Q: An arginine sits on a helix of the target, beside a greasy patch of isoleucine and valine. What protein is this, and what faces it?

A: It is a MazF-family toxin from Lactobacillaceae, facing a nanobody. All structures and binding effects here are computed, not measured.

Q: Take these sequences, each numbered sequentially along its chain.

Target: MKIENTDIVYAYVRFSDKSGGKSRPVLIFQMPGYPLIAYKITSRYDNKPDYLKRVFYEIKHWQEAGLRKKSWVDTAFKIDMNRLQIVSIFGQLHIEDVIGLRDFINQL

Starting nanobody: EVQLVESGGGQVETGGSLRLSCQASGSTSSIEVMAWFRQRPGKEREFVATINISRGIPTYGSSVKGRFTISRDNAKSTVYLQMNSLKPEDTAVYYCYADYNARYSWGQGTQVTVSS

The two are predicted to dock like this:
């Protein structure tokens, strides 16, 4: 199956130090003028410092996107596609969240 | 660039049907997603329906699910919104939207009025 822009996938993400990796949900996403990359998706928000929370986009339609619980896109946690081994596709980010995330990133 | 032109709006009685069309022109081969949004009087623009072009999978807003159907012409230049069982609360300006190469376009909108 072909991976597309706005896909939410479960992927093995290699650590940058090559010591191993961790499987996690990630968003495949492309901003205008930038290459396609992945962003970390997390359900852990409340325990973060405020400066980190400022770069977390709250996914409005997480259930329709195939996620099991309320989740955020960590816009500061960017992952090159070559660090990913795709395990499965959960779904796609809802169009309202595509628009919202694009606007969120542009305001940073 | 992609330009979008909506058509098919008008006035219809409660329970009636309308079919909206959105014709795309320009760089249409790059379109990845097409969608319909609407703006009801005094409200913000809200999602109605979307279709992923390569996968053909539609998604609907909760207020229209089961009543509206989004579809696309095989030529991939036009999408439709079949609106059945219309209610007065469906009265709005309906906008076409396209996403392509991380860029996007909105149409000018077409008015739909559902009378009681």
């Amino acid at each position: 199956m072909k991976i597309e822009n706005t896909d939410i996938v479960y992927a093995y993400v290699r650590f940058s130090d090559k010591s191993g990796g961790k499987s996690r949900p990630v968003l495949i996403f492309q901003m205008p003028g930038y290459p396609l990359i992945a962003y970390k998706i997390t359900s852990r928000y409340d325990n973060k410092p405020d400066y980190l929370k400022r770069v977390f986009y709250e996914i409005k339609h997480w259930q329709e996107a195939g996620l099991r619980k309320k989740s955020w896109v960590d816009t500061a946690f960017k992952i090159d596609m070559n660090r990913l081994q795709i395990v499965s596709i959960f779904g796609q980010l809802h169009i309202e969240d595509v628009i919202g995330l694009r606007d969120f990133i542009n305001q940073l | 660039e992609v330009q979008l032109v909506e058509s098919g709006g008008g006035q219809v009685e409660t329970g009636g049907s309308l079919r909206l069309s959105c014709q795309a022109s320009g760089s249409t081969s790059s379109i990845e997603v097409m969608a319909w949004f609407r703006q009801r009087p005094g409200k913000e623009r809200e999602f109605v329906a979307t279709i992923n072009i390569s996968r053909g999978i539609p998604t609907y807003g909760s207020s229209v699910k089961g009543r509206f159907t989004i579809s696309r012409d095989n030529a991939k230049s036009t999408v439709y919104l079949q609106m059945n069982s219309l209610k007065p609360e469906d009265t709005a300006v309906y906008y076409c939207y396209a996403d392509y190469n991380a860029r996007y376009s909105w149409g000018q909108g077409t008015q739909v009025t559902v009378s009681s």

Where do they meet?

A: The binder's framework residues Phe37 and Phe47, with Tyr97 of CDR3, cover the target's helix around Ile95 and Ile99. In CDR2, Asn52 and Ser54 hydrogen-bond to the target's Glu4, while Arg55 forms salt bridges with Glu4 and Asp7. CDR3's Asp99 and Tyr104 meet that helix arginine, Arg102.

Q: Each round mutates the best design so far, the parent sequence. How does D99L fare?

A: Far better, by prediction. The binder gives up its salt bridge to the target's Arg102, but leucine rests against Ile95 and Val98, and CDR1's Glu32 gains a hydrogen bond to the target's Asn5. Covering greasy surface seems worth more here than pairing charges. D99L joins the parent sequence.

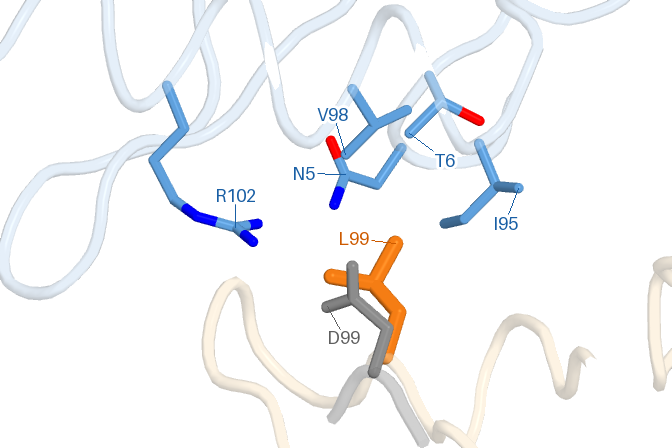
D99L by the target's Ile95, Val98 and Arg102, with the old side chain gray, the new orange and target residues blue. In every panel, a dashed line is a polar contact in that particular model; only those that persist from model to model count as bonds in the text.

Q: What happens to binding with N52H and T59L in CDR2?

A: It likely stays put. His52 lies against the target's Gln92, losing asparagine's hydrogen bonds to Glu4 and Gln92, while Leu59 presses closer to Glu64 and His94. Loss and gain may cancel. Neither mutation is kept.

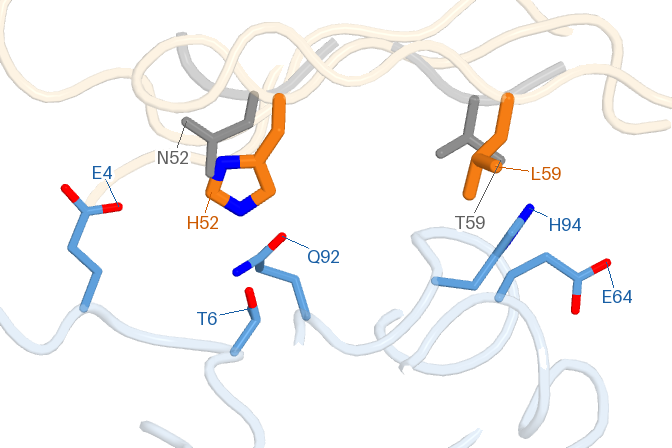
N52H and T59L near the target's Glu4, Glu64, Gln92 and His94.

Q: Is my colleague right that L99G binds more poorly than the parent sequence?

A: Yes, far more poorly in the prediction. Glycine has no side chain to cover the target's Ile95 and Val98, and the hydrogen bond to Asn5 goes too. Leucine evidently does more than remove a charge.

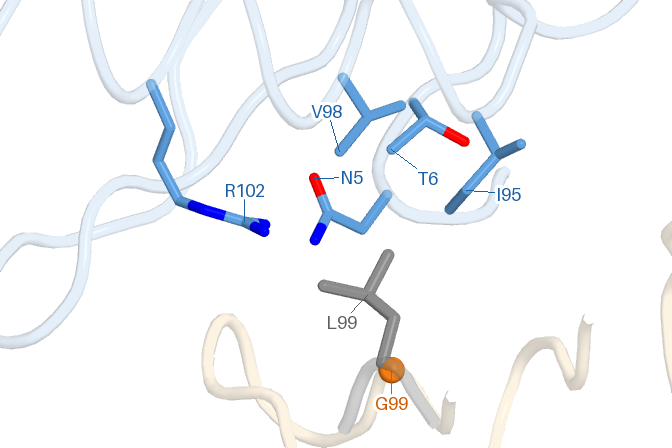
L99G by the target's Asn5, Ile95 and Val98.

Q: How does R55N with L99V compare?

A: It is predicted to fare far worse, with no reliable binding arrangement. Asparagine cannot replace arginine's salt bridges to the target's Glu4 and Asp7, and valine is shorter than leucine. Either could be responsible.

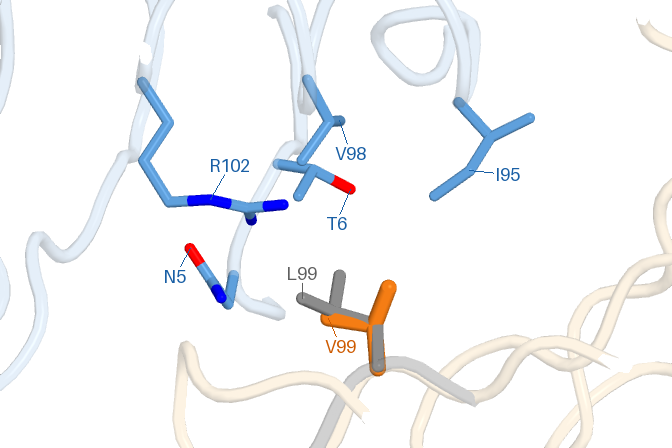
L99V near the target's Ile95 and Val98, overlaid on the earlier design's pose.

Q: What does A102G in CDR3 do to binding?

A: It likely goes up. Alanine sits against the target's Gln30, Met31 and Pro32, which glycine only grazes. The binder's Arg103 now reaches Pro32, though Leu99 loses Ile95. Dropping the methyl group may let the loop settle more comfortably. A102G is carried forward.

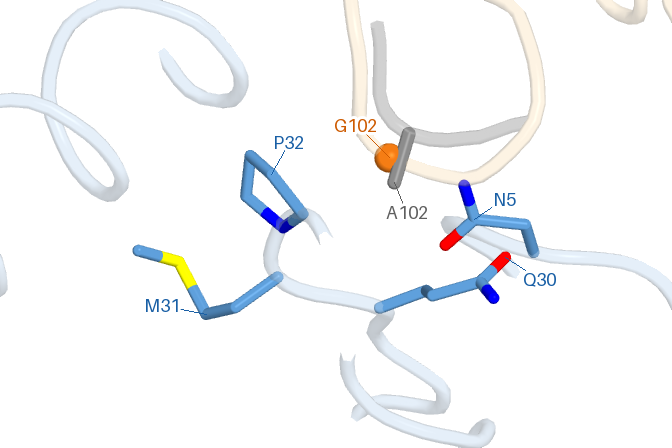
A102G beside the target's Gln30, Met31 and Pro32.

Q: Does V33I in CDR1 weaken binding?

A: No, predicted binding is comparable. Valine brushes the target's Ile95, and isoleucine adds only faint contact with Thr6 and Gln92. Valine stays.

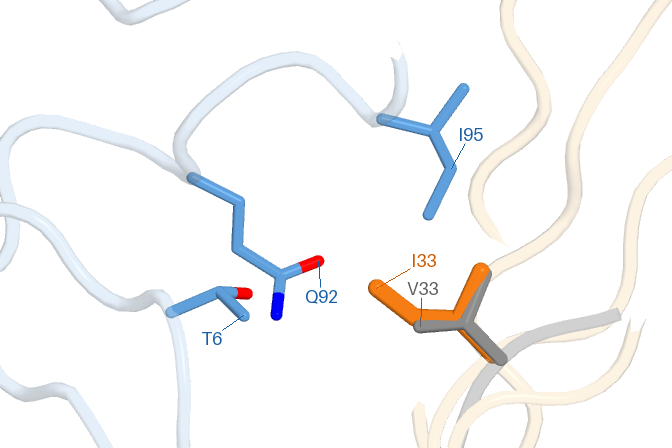
V33I near the target's Thr6, Gln92 and Ile95.

Q: How does Y104F fare?

A: About equally, in the model. Either ring lies against the target's Arg102, so the hydroxyl appears dispensable. Tyrosine remains.

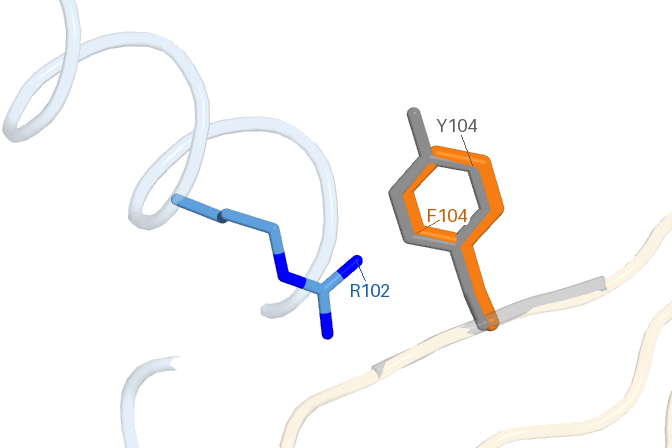
Y104F beside the target's Arg102.

Q: What happens with N52H alone?

A: Binding likely goes down. Histidine again trades hydrogen bonds to the target's Glu4 and Gln92 for simple contact with Gln92, and the binder's Arg55 no longer rests against Glu4. The small amide seems to suit this polar corner. T59L may have offset the loss earlier, but the parent sequence has also changed.

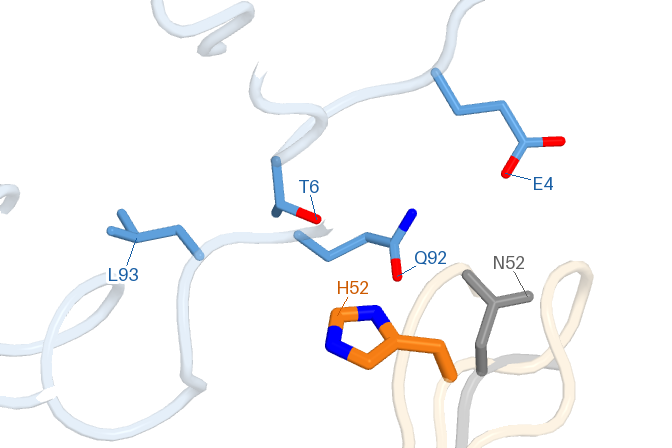
N52H near the target's Glu4 and Gln92.

Q: Is it true that N101Y in CDR3 binds more poorly?

A: No, it is expected to bind comparably. Both side chains merely skim the target's loop around Gln30 and Pro32, so the ring adds little. It is not kept.

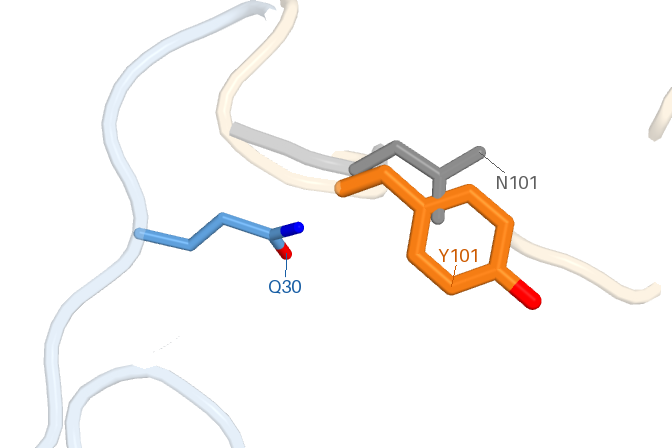
N101Y near the target's Gln30.

Q: How does G102E compare with the parent sequence?

A: It is predicted to fare far worse, and no dependable pose emerges. A long, charged side chain probably cannot fit where glycine approaches the target's Gln30 to Pro32, even with Arg102 nearby.

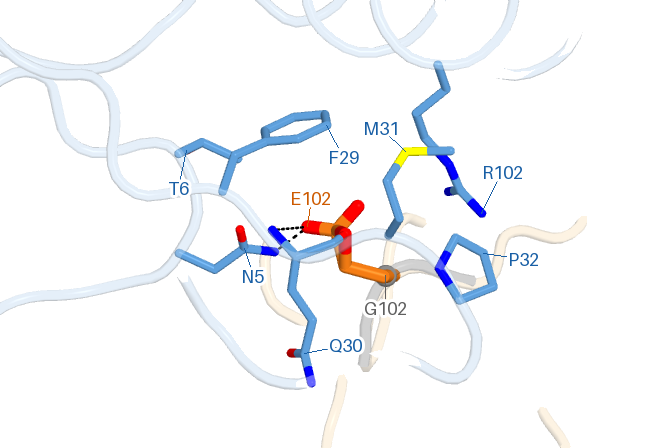
G102E among the target's Gln30, Met31, Pro32 and Arg102.

Q: And what happens with G102T?

A: Binding likely falls sharply. Threonine presses on the target's Gln30, Met31 and Pro32, and its backbone hydrogen-bonds to Arg102. However, the binder's Arg103 leaves Pro32 and its Glu32 stops resting on Asn5. Added bulk may displace the loop despite the new contacts.

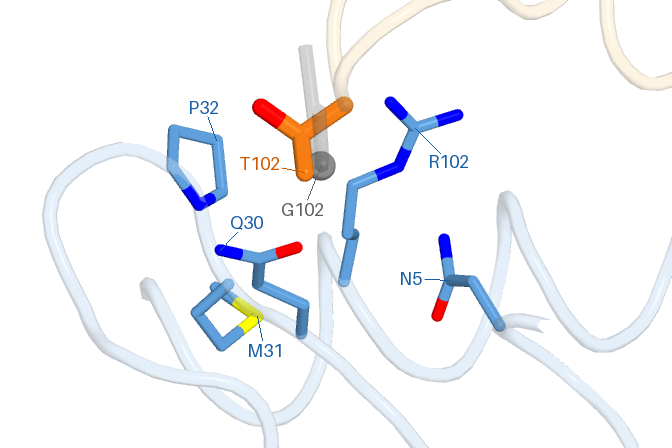
G102T beside the target's Gln30, Met31, Pro32 and Arg102.

Q: Does N101L with Y104Q bind more poorly?

A: No, it is predicted to bind more strongly. Gln104 still lies against the target's Arg102 and adds a hydrogen bond to it, while the binder's Tyr97 loses its own. Framework Trp106 gains contact with the target's Ile99, and Leu101, like asparagine, only skims the surface. Both mutations enter the parent sequence, their separate shares unresolved.

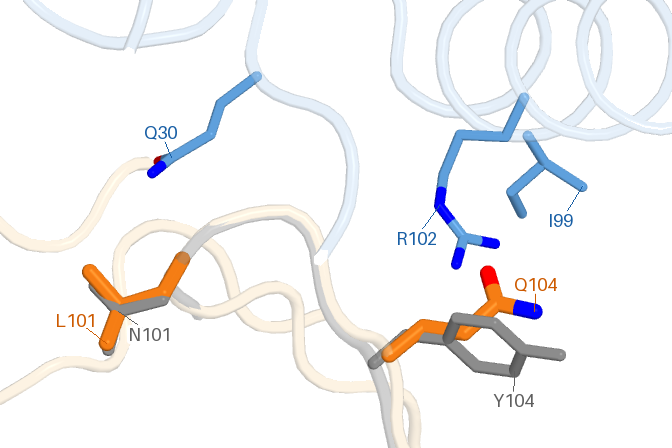
N101L and Y104Q near the target's Gln30, Ile99 and Arg102.

Q: How does L101A fare?

A: About equally, by prediction. Alanine grazes the target's Gln30 to Pro32 just as leucine does. This hints that Gln104 matters more in the previous gain. Leucine stays.

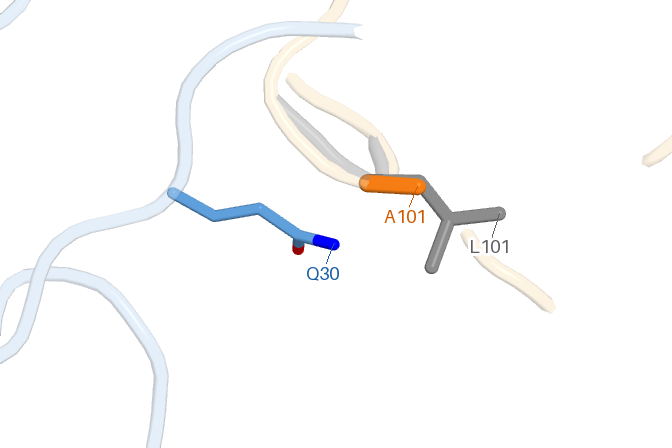
L101A near the target's Gln30.

Q: What do R55P and L99I do to binding?

A: It likely drops steeply, leaving no trustworthy pose. Proline lacks the charge for the target's Glu4 and Asp7, and isoleucine branches closer to the backbone than leucine, which may spoil the fit against Val98. The two effects cannot be separated.

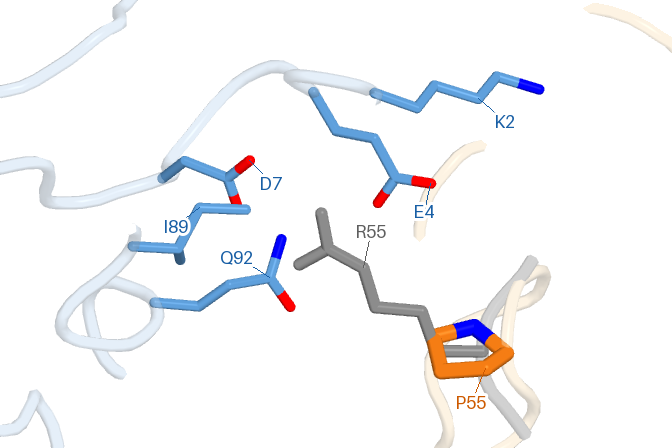
R55P near the target's Lys2, Glu4 and Asp7, overlaid on the earlier design's pose.

Q: My colleague expects S54K with R103K to bind more poorly. Does it?

A: No, modelled binding is comparable. Lys54 replaces serine's hydrogen bond to the target's Glu4 with plain contact, and Lys103 rests on Pro32 as arginine does. Neither is adopted.

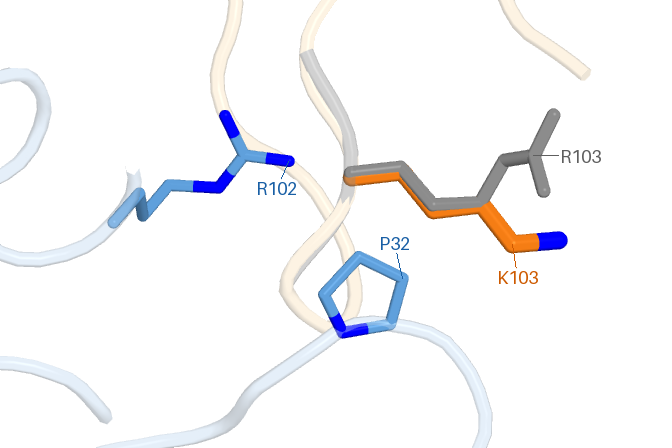
R103K near the target's Pro32 and Arg102.

Q: How does L99V fare alone?

A: Far worse, in the prediction. Valine loses the target's Val98 and only brushes Asn5 and Ile95. Being greasy is apparently not enough without leucine's reach. This could account for the earlier loss alongside R55N.

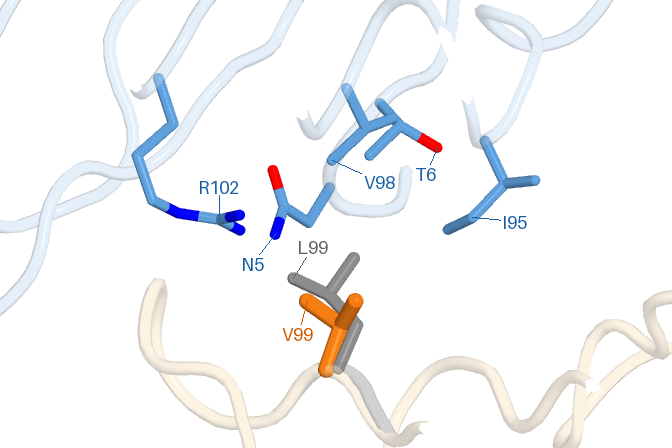
L99V by the target's Asn5, Ile95 and Val98.

Q: What happens with R55K and G102D?

A: Binding likely falls a long way, with no convincing pose. Lysine keeps the charge but lacks arginine's forked tip for the target's Glu4 and Asp7. Aspartate may crowd the spot where, in this parent sequence, Gly102's backbone hydrogen-bonds to the target's Arg102. Neither is tested separately.

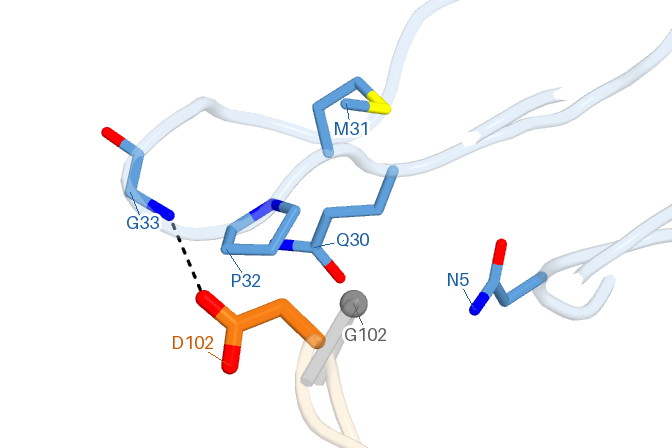
G102D beside the target's Gln30, Met31 and Pro32.

Q: Is it true that G102W with R103I weakens binding?

A: Yes, greatly, by prediction. Tryptophan keeps the backbone hydrogen bond and touches the target's Phe29, Met31, Val98, Leu101 and Arg102. Ile103 still meets Pro32, while the binder's Trp106 loses Ile99. These contacts alone do not explain the drop, though it fits the pattern of bulk faring poorly at binder position 102.

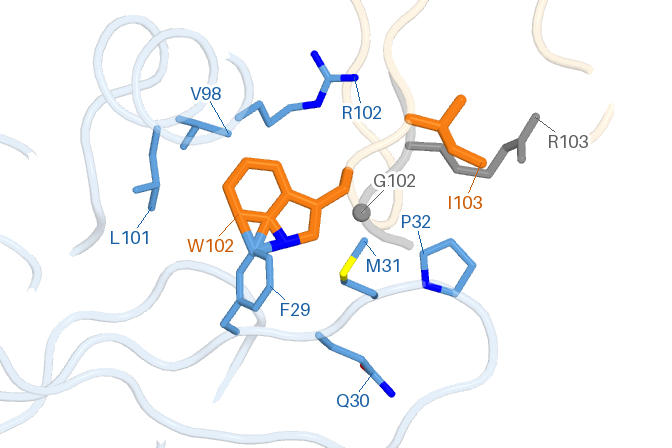
G102W and R103I among the target's Phe29, Met31, Pro32, Val98 and Arg102.

Q: How does R55P with L99V fare?

A: Far worse, as modelled, without a credible pose. Proline cannot make the salt bridges to the target's Glu4 and Asp7, but valine alone already costs heavily, so proline's share is unknown.

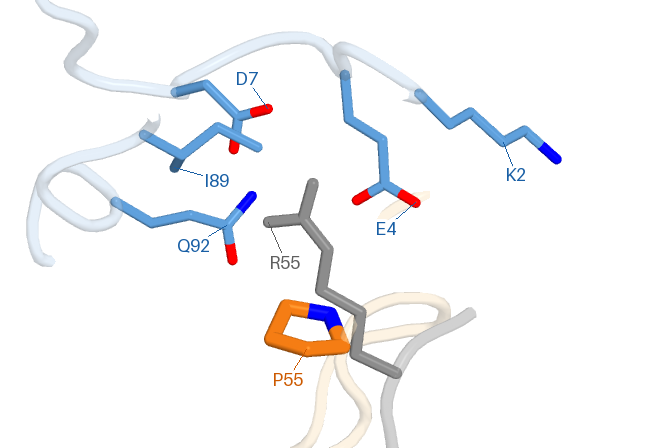
R55P near the target's Lys2, Glu4 and Asp7, overlaid on the earlier design's pose.

Q: Which design is best overall?

A: The one carrying D99L, N101L, A102G and Y104Q. It is predicted to bind far better than the start, with a confidently modelled interface.

Final nanobody: EVQLVESGGGQVETGGSLRLSCQASGSTSSIEVMAWFRQRPGKEREFVATINISRGIPTYGSSVKGRFTISRDNAKSTVYLQMNSLKPEDTAVYYCYALYLGRQSWGQGTQVTVSS

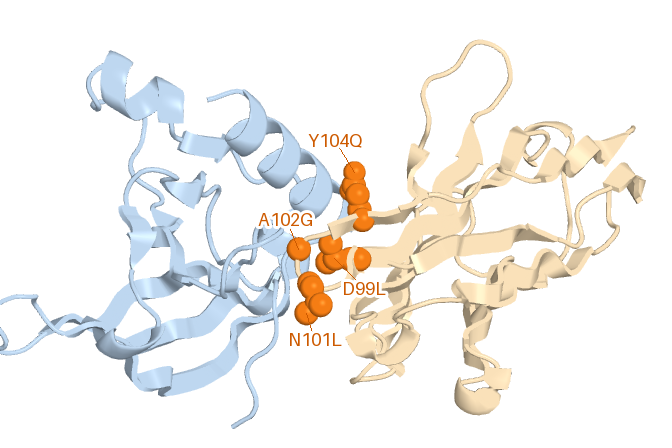
The final complex, target pale blue and binder pale orange, with side chains that differ from the start as orange spheres.

Q: What does this target want from a binder?

A: The predictions favor greasy cover for its helix: Phe37, Phe47, Tyr97 and Trp106 around the target's Ile95 and Ile99, and Leu99 reaching Val98. They favor glycine at binder position 102, beside the target's Gln30 to Pro32 loop, and neutral hydrogen bonds to its Arg102 from that glycine's backbone and Gln104.

At the target's acidic Glu4 and Asp7, they favor keeping Asn52 and probably Arg55, although Arg55 is never mutated alone. Binder positions 33 and 101 look tolerant. They argue against aspartate, glycine or valine at binder position 99, histidine alone at 52, and anything larger than glycine at 102, however many contacts it appears to add.